# Mutating a minibinder against a Rhodococcus hoagii DUF732 protein

The target was the DUF732 domain-containing protein from Rhodococcus hoagii.

Target sequence: MALSSDPGALDDAGVACVDALKARYPGDRSPLLRDYTTAVEGSNYATRGYVDVLAVGGMNRYRIVCTTTVSGSDYTSTVSEAEQVPYVVEPEPTYSSQPPPTRNQADVRDAEIAFRAGLVRIDFPGRDNPDLMRRAKNVCRQLDNGDSLTSVGETLRERNPDWSTRQAGQFAGIAIGAFCQEHRGLLPG

Starting binder sequence: MSEEQREQIKDYLRGRIRESFDPSDRRAAKIMLRLIERDPNISLETFKFLFMLQLRRERRLQR

Modelled complex:
Amino acid sequence: MALSSDPGALDDAGVACVDALKARYPGDRSPLLRDYTTAVEGSNYATRGYVDVLAVGGMNRYRIVCTTTVSGSDYTSTVSEAEQVPYVVEPEPTYSSQPPPTRNQADVRDAEIAFRAGLVRIDFPGRDNPDLMRRAKNVCRQLDNGDSLTSVGETLRERNPDWSTRQAGQFAGIAIGAFCQEHRGLLPG
Amino acid sequence: MSEEQREQIKDYLRGRIRESFDPSDRRAAKIMLRLIERDPNISLETFKFLFMLQLRRERRLQR
């Protein structure tokens, strides 16, 4: 069975994983999937990352794997692994009043800031939606896998039917500029 | 709640604002983040109760 690696399919698997996490951590646990990636692994999608849940003592964090199967257009996910790990608070940027972050943390924060700034600069519709950052990283993943910019644009419009061709192009350009500048040569102009 | 718990909850709420697929969830998280920043003595139990109510309110307003 051959599964698609297009960003839309990977996003659908991620959404299915969130649904499975809500079933596993119900009620007032309020699970939040964070810092995850989805890839094709064998005949399934695997989503690997972390889930944060509310608990009696505050926050619990689990390293998780979701396994997602596809039947027609239906994505069904299960949590196949969950291991509790320490909760780590991400540092907030403060101007010149804190020790410098590690190089990897600084690179990630700079890219995310650039992406949000790009969306603000053009007043992109729904720009405060954090799903857009994940979709932007998916643009880069699709390009890293050898897909054309045309395929990226088609995926963006299929998953965001309210977007015009211009808006999909603007989004892809901002995503490439923020997260995968090595692909800048693919952009028109 | 303890300072450690408070910082964890704030980080979690920031994560919800960035990463949640649900717009009502993100709006509720923004409101709760402002609340916890203004009330350093809020208990964890009161926070959980108020967050649940805020989520219900935001979901009703989404219609």

All structures and outcomes described here were computed, and none was measured in the laboratory.

## 1. Arg18Lys/Leu44Pro

In the binder, Arg18 on helix 1 formed a salt bridge with target Glu90 near target Arg34, while Leu44 on helix 3 rested against target Gly57. The binder with Arg18Lys/Leu44Pro was a weaker predicted hit than the parent sequence, meaning the best design so far. It could not be placed reliably on the target. Proline lacks a backbone amide hydrogen and may have disturbed helix 3, although the two mutations were not separated.

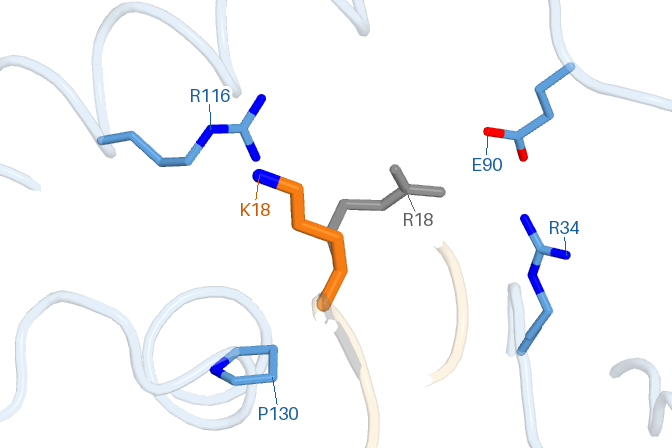
Arg18Lys laid onto the parent's pose, with the old side chain gray, the new one orange and target residues, including Arg34 and Glu90, blue. The close-ups each come from a single predicted structure, whose polar contacts are dashed; the discussion ignores those that don't recur across predictions.

## 2. Glu7Asp/Arg14Lys

On helix 1, Glu7 grazed target Val89 and Arg14 formed a salt bridge with target Glu92. For the Glu7Asp/Arg14Lys variant, the predicted strength of binding persisted, and the parent sequence was kept. In a shifted pose, Asp7 still grazed Val89 but Lys14 had no lasting partner, suggesting that the bridge contributed little.

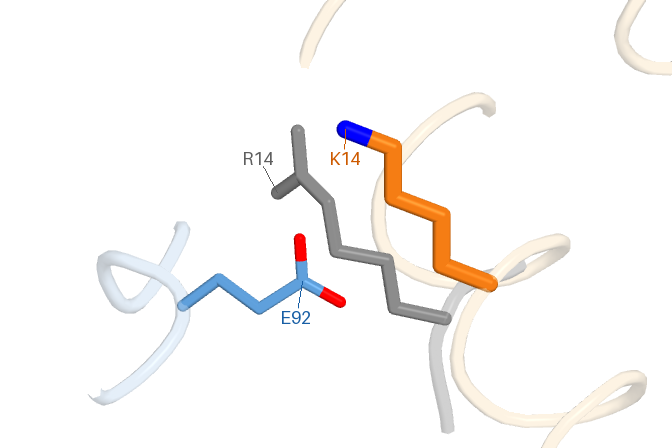
Arg14Lys, shown with target Glu92.

## 3. Gly15Ala

Consider Gly15Ala, at a helix 1 position that only brushed target Leu32 and Arg34. It improved predicted binding and was carried forward. The pose adjusted, and Ala15 packed against Arg34. The added methyl group probably filled a small gap, and alanine also favors a helix more than glycine does.

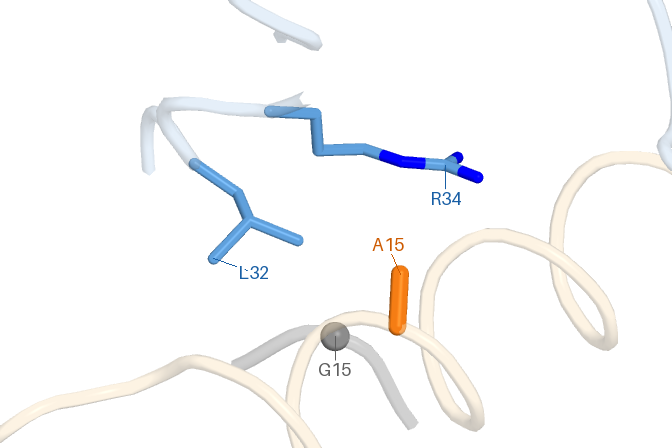
Gly15Ala, shown with target Leu32 and Arg34.

## 4. Glu7Ala/Met52Ala

Binder Glu7 lay at the edge of target Val89, and Met52 on helix 3 leaned on target Asp28. The binder with Glu7Ala/Met52Ala was predicted to underperform the parent sequence. Ala7 kept its light contact, but the pose moved, Ala52 only skimmed target Arg29, and binder Lys48 lost its salt bridge to Asp28. Loosening around Asp28 may explain the decline in this background, though neither mutation was tried alone.

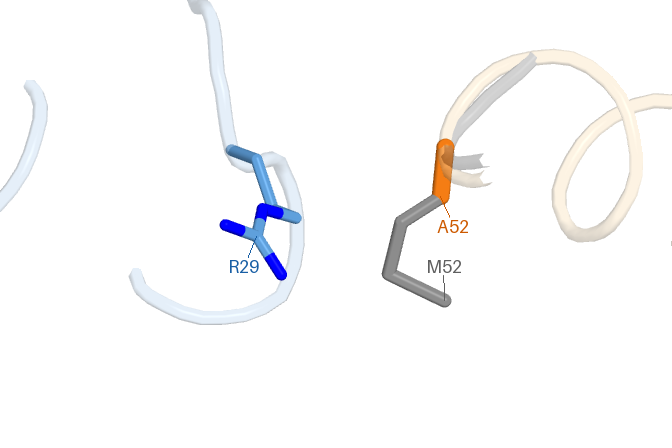
Met52Ala with target Arg29, the parent laid onto the new pose.

## 5. Gln5Asp/Arg18Pro/Phe21Met

On helix 1, Gln5 hydrogen-bonded to the backbone of target Gly57 and Arg18 sat near target Arg34. In the following loop, Phe21 touched target Val15. The binder with Gln5Asp/Arg18Pro/Phe21Met was a far weaker predicted hit than the parent sequence. No dependable pose emerged. A proline in the helix was one plausible cause, but either accompanying mutation could have contributed.

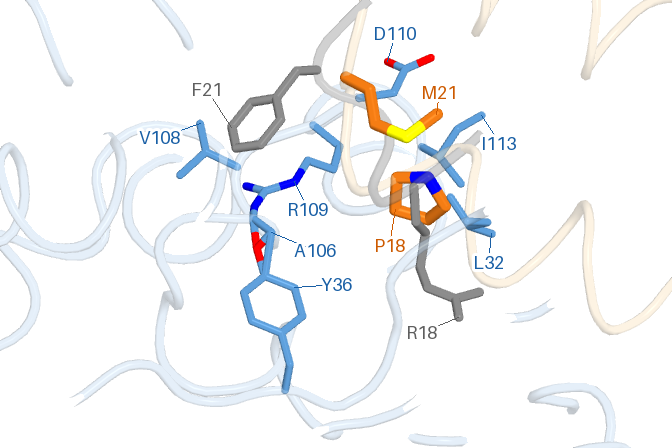
Phe21Met and Arg18Pro laid onto the parent's pose, with target residues including Leu32 and Tyr36.

## 6. Arg18Lys

Binder Arg18 held its positive charge close to that of target Arg34. For the Arg18Lys variant, computed binding strength held about level, and the mutation was not adopted. The pose shifted and Lys18 made no consistent contact, so the proximity of like charges had probably cost little.

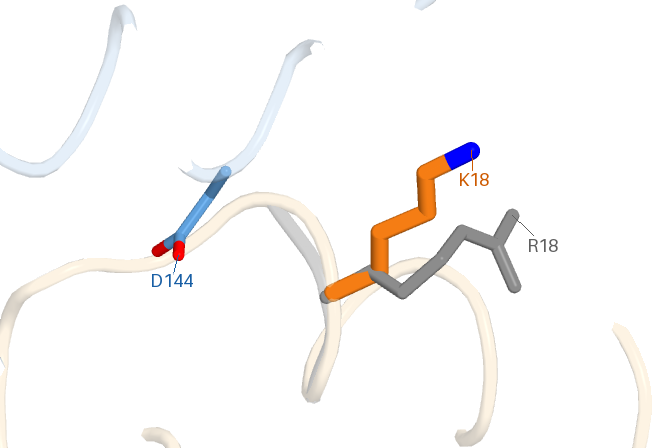
Arg18Lys with target Asp144, the parent laid onto the new pose.

## 7. Asp11Glu

Consider Asp11Glu on helix 1. The aspartate formed a salt bridge with target Arg34, packed against target Tyr87 and Val89, and hydrogen-bonded to Tyr87 and the backbone of target Glu90. The mutation greatly worsened predicted binding and left the pose uncertain. Since the charge was unchanged, the extra methylene probably pushed the carboxylate out of a closely fitted network.

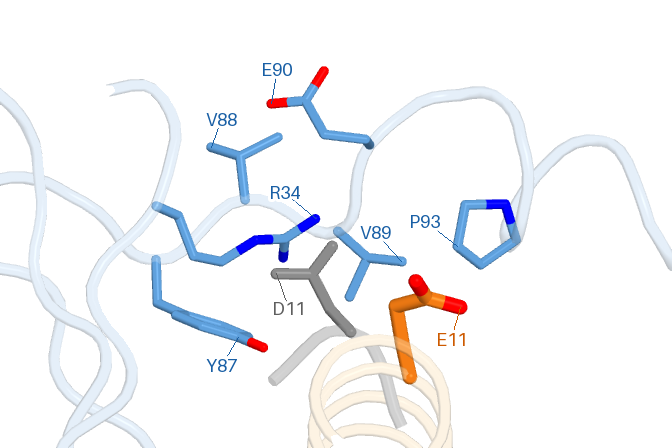
Asp11Glu, shown with target residues including Arg34, Tyr87, Val89 and Glu90.

## 8. Gln8Tyr

Gln8 on helix 1 nestled against target Met59, Tyr87 and Val89, with a backbone hydrogen bond to Tyr87. The binder with Gln8Tyr was predicted to fall far short of the parent sequence. Its placement was too uncertain to reveal contacts, but a rigid aromatic ring may have been too bulky here.

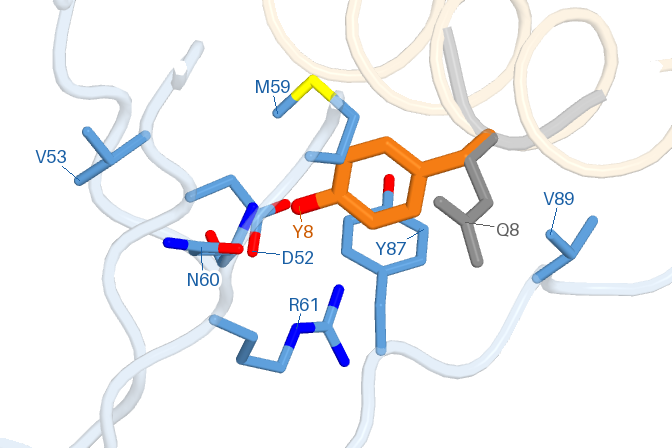
Gln8Tyr laid onto the parent's pose, with target residues including Met59, Tyr87 and Val89.

## 9. Tyr12Ile

Tyr12 on helix 1 lay against target Leu32, Asp52 and Met59. It hydrogen-bonded to the backbone of target Ser30 and, through its own backbone, to target Tyr87. The binder with Tyr12Ile was a much weaker modelled hit than the parent sequence and had no trustworthy pose. Isoleucine, shorter and without a hydroxyl, presumably could neither replace the ring's packing nor reach Ser30.

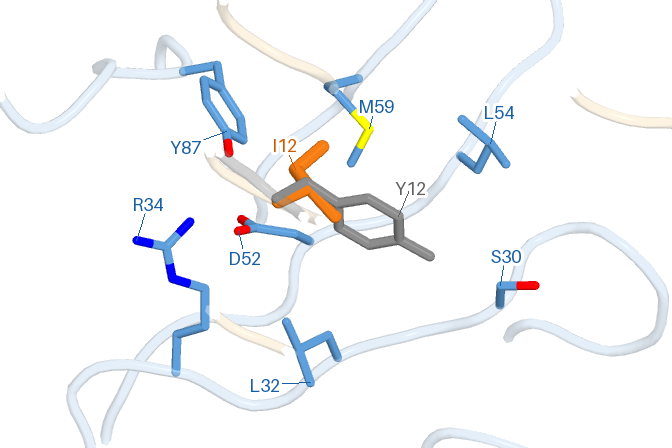
Tyr12Ile laid onto the parent's pose, with target residues including Ser30, Leu32, Asp52 and Met59.

## 10. Arg16Thr/Lys48Arg/Met52Ala

Arg16 on helix 1 touched target Leu32 and hydrogen-bonded to the backbone of target Ser30. On helix 3, Lys48 paired with target Asp28 and touched target Leu54, while Met52 also met Asp28. For the Arg16Thr/Lys48Arg/Met52Ala variant, predicted binding strength grew greatly, and this candidate became the parent sequence.

In the shifted pose, Arg48 lay along target Arg29, Leu54, Ala55 and Val56, despite sharing Arg29's charge, and hydrogen-bonded to the Ala55 backbone. Thr16 only brushed Leu32, Ala52 met Asp28, and binder Asp25 gained a hydrogen bond to Ser30. Arginine's broad, hydrogen-bonding tip may suit this patch, but the gain belonged to the trio. Met52Ala had also appeared in a losing candidate, a reason not to judge one mutation by a combination.

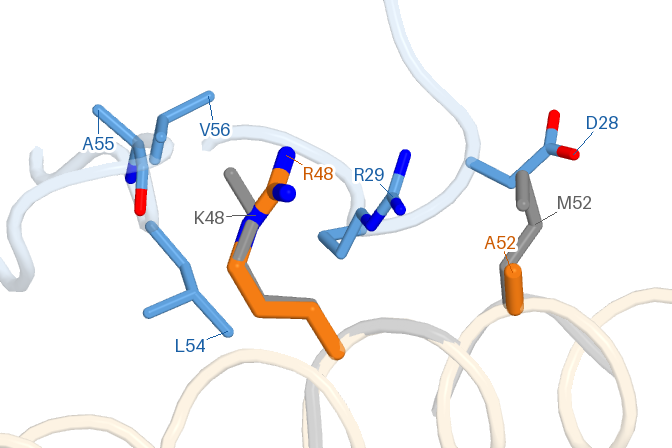
Lys48Arg and Met52Ala with target Asp28, Arg29, Leu54, Ala55 and Val56, the parent laid onto the new pose.

## 11. Glu37Leu/Phe49Glu

Consider Glu37Leu/Phe49Glu, on helices 2 and 3 respectively, where neither old residue consistently touched the target. The pair improved predicted binding and was carried forward. Neither new residue engaged the target either, so direct contacts did not explain the gain. The pose did move, bringing binder Phe21 against target Gly14 and binder Arg59 near the like-charged target Lys22.

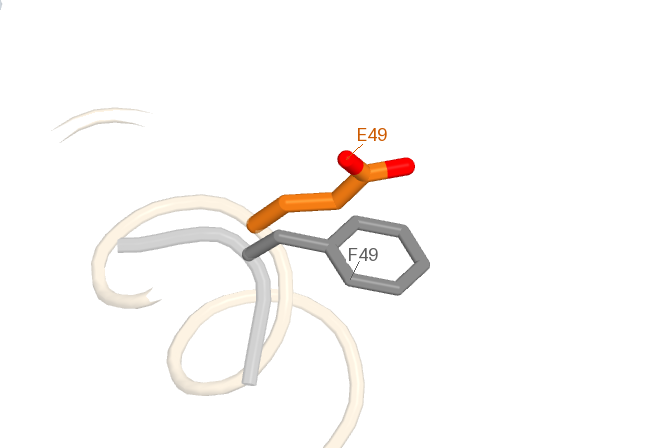
Phe49Glu, with no target residue close enough to draw.

## 12. Arg14Lys/Leu55Ile

Binder Arg14 paired with target Glu92, and Leu55 on helix 3 rested on target Arg29. The binder with Arg14Lys/Leu55Ile roughly matched the parent sequence in predicted binding and was not kept. Lys14 only grazed Glu92, as Ile55 did target Ser30, suggesting that both original contacts were peripheral.

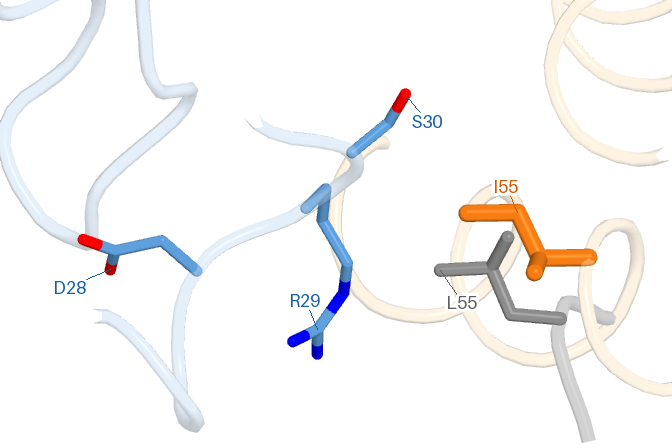
Leu55Ile, shown with target Asp28, Arg29 and Ser30.

## 13. Asp25Thr/Leu44Tyr

Asp25 on helix 2 hydrogen-bonded to target Ser30, and binder Leu44 covered target Gly57 and Gly58. The binder with Asp25Thr/Leu44Tyr was a weaker predicted hit than the parent sequence.

Thr25 let go of Ser30, while Tyr44 spread onto target Leu54 and Ala55 and hydrogen-bonded to the Ala55 and Gly58 backbones. As the pose shifted, binder Tyr12 reached Leu54, but binder Gln8, Ile9 and Asp22 lost contact with target Met59, Leu54 and Lys22, respectively. The new contacts apparently did not repay those losses.

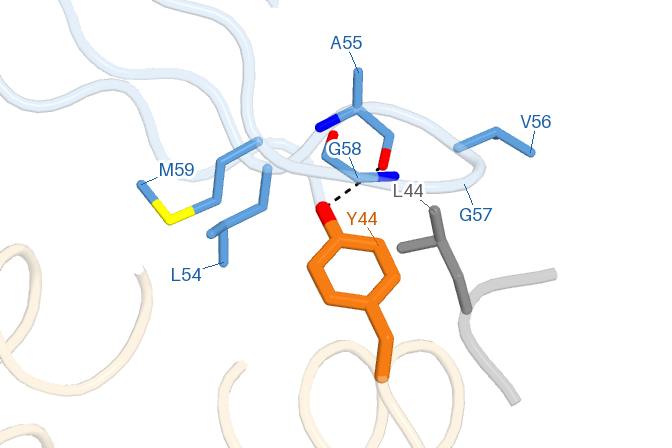
Leu44Tyr, shown with target residues Leu54 through Met59.

## 14. Ile9Glu

Ile9 on helix 1 sat against target Leu54 and Met59. For the Ile9Glu variant, predicted binding strength shrank sharply. The binder took a different pose, with Glu9 forming a salt bridge to target Arg157 and a hydrogen bond to target Thr165. Burying a charge against the original hydrophobic patch was probably too costly.

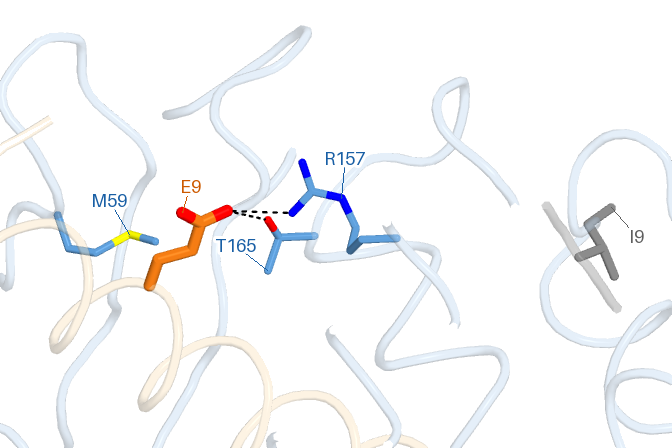
Ile9Glu with target Met59, Arg157 and Thr165, the parent laid onto the new pose.

## 15. Asp11Arg/Asp25Gly

Consider Asp11Arg/Asp25Gly, which replaced one aspartate engaging target Arg34, Tyr87 and Val89 and another bonded to target Ser30. It made predicted binding far worse.

Arg11 touched Val89 and bonded to the backbone of target Glu90, but lost the links to Arg34 and Tyr87, while Gly25 scarcely reached Ser30. Binder Glu19 paired with Arg34 instead, yet binder Gln8 and Tyr12 lost their backbone bonds to Tyr87. Together with Asp11Glu, this suggested that position 11 needed a short acid, though glycine may also have loosened helix 2.

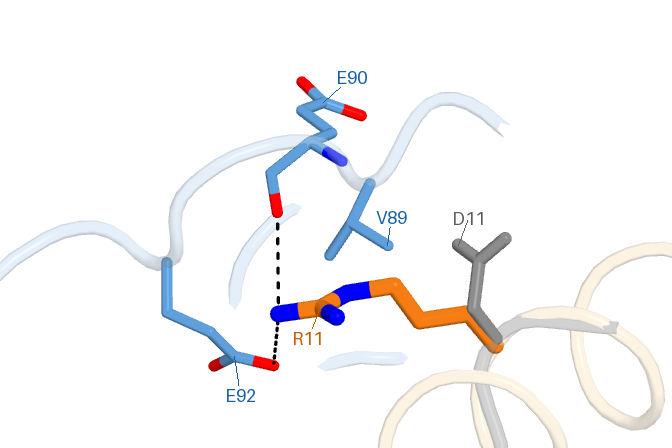
Asp11Arg with target Val89, Glu90 and Glu92, the parent laid onto the new pose.

## 16. Gln8Leu

Binder Gln8 still contacted target Met59, Tyr87 and Val89. The binder with Gln8Leu was predicted to underperform the parent sequence by a wide margin. Leu8 kept those neighbors but lost the backbone bond to Tyr87. Binder Asp11 lost its bonds to target Arg34 and Tyr87, and binder Tyr12 left target Asp52, although binder Glu19 picked up Arg34. Given the similar outcome with tyrosine, glutamine's slim, polar side chain probably helped to seat the helix.

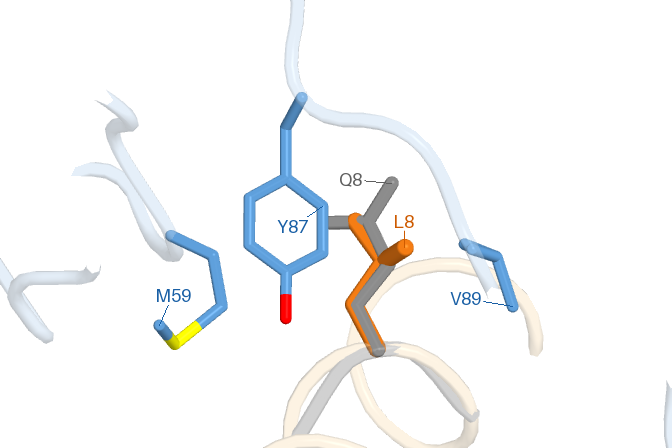
Gln8Leu with target Met59, Tyr87 and Val89, the parent laid onto the new pose.

## 17. Ala15Trp/Arg26Leu

Binder Ala15 fitted against target Arg34, and Arg26 on helix 2 touched target Pro130. The binder with Ala15Trp/Arg26Leu was a far weaker computed hit than the parent sequence. Trp15 contacted Arg34 and target Glu90 in a shifted pose, while Leu26 found no steady partner. The large indole may have displaced helix 1, but its effect could not be separated from losing the Pro130 contact.

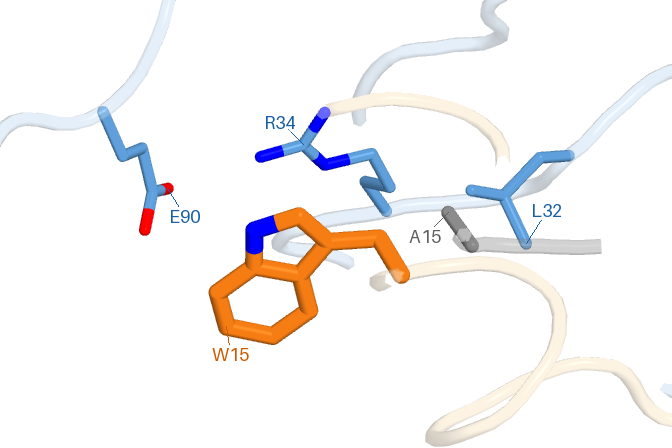
Ala15Trp, shown with target Leu32, Arg34 and Glu90.

## 18. Gln8Leu/Phe21Tyr/Asp25Ser

Binder Gln8 met target Met59, Tyr87 and Val89; Phe21 lay across target Gly14, Val15, Val18 and Tyr36; and Asp25 bonded to target Ser30. For the Gln8Leu/Phe21Tyr/Asp25Ser variant, predicted binding strength fell steeply. Ser25 kept the Ser30 bond, but Leu8 again lacked the backbone bond to Tyr87, and Tyr21 retained only Val15 and Val18. Gln8Leu alone had caused a large drop, so the other mutations could not be judged.

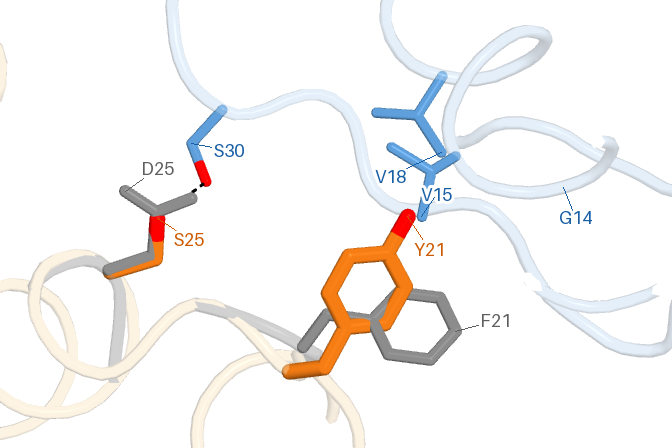
Phe21Tyr and Asp25Ser with target Gly14, Val15, Val18 and Ser30, the parent laid onto the new pose.

## What the predictions favored

The best design was candidate 11, carrying Gly15Ala/Arg16Thr/Glu37Leu/Lys48Arg/Phe49Glu/Met52Ala. It was predicted to bind far better than the start, with a confidently modelled interface.

Final binder sequence: MSEEQREQIKDYLRATIRESFDPSDRRAAKIMLRLILRDPNISLETFRELFALQLRRERRLQR

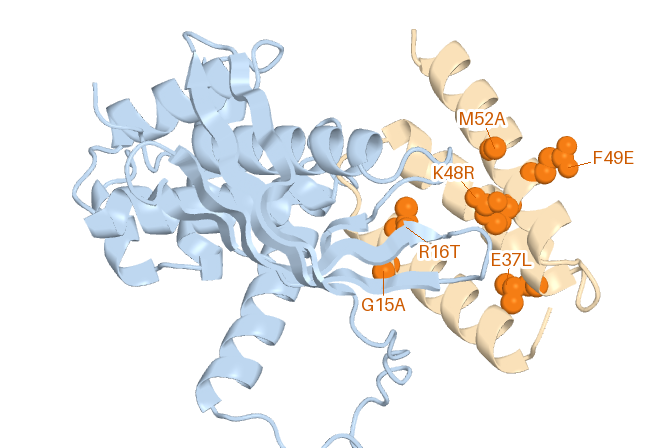
The final complex, with the target pale blue, the binder pale orange and side chains that differ from the start as orange spheres.

The predictions favored an interface anchored by binder helix 1: polar Gln8 beside target Tyr87, hydrophobic Ile9 on target Leu54 and Met59, short acidic Asp11 at target Arg34, and aromatic Tyr12 reaching target Ser30. Alanine was preferred to glycine at position 15, whereas positions 14 and 18 tolerated lysine.

Evidence elsewhere came only from combinations. These favored binder Phe21 on the patch around target Val15, Asp25 at target Ser30, Leu44 over target Gly57, and Arg48 along target Leu54 to Val56. The predictions argued against a charge at position 9, a longer side chain at 11, and hydrophobic replacements for Gln8 or Tyr12, and, less certainly, against helical prolines and bulk at 15.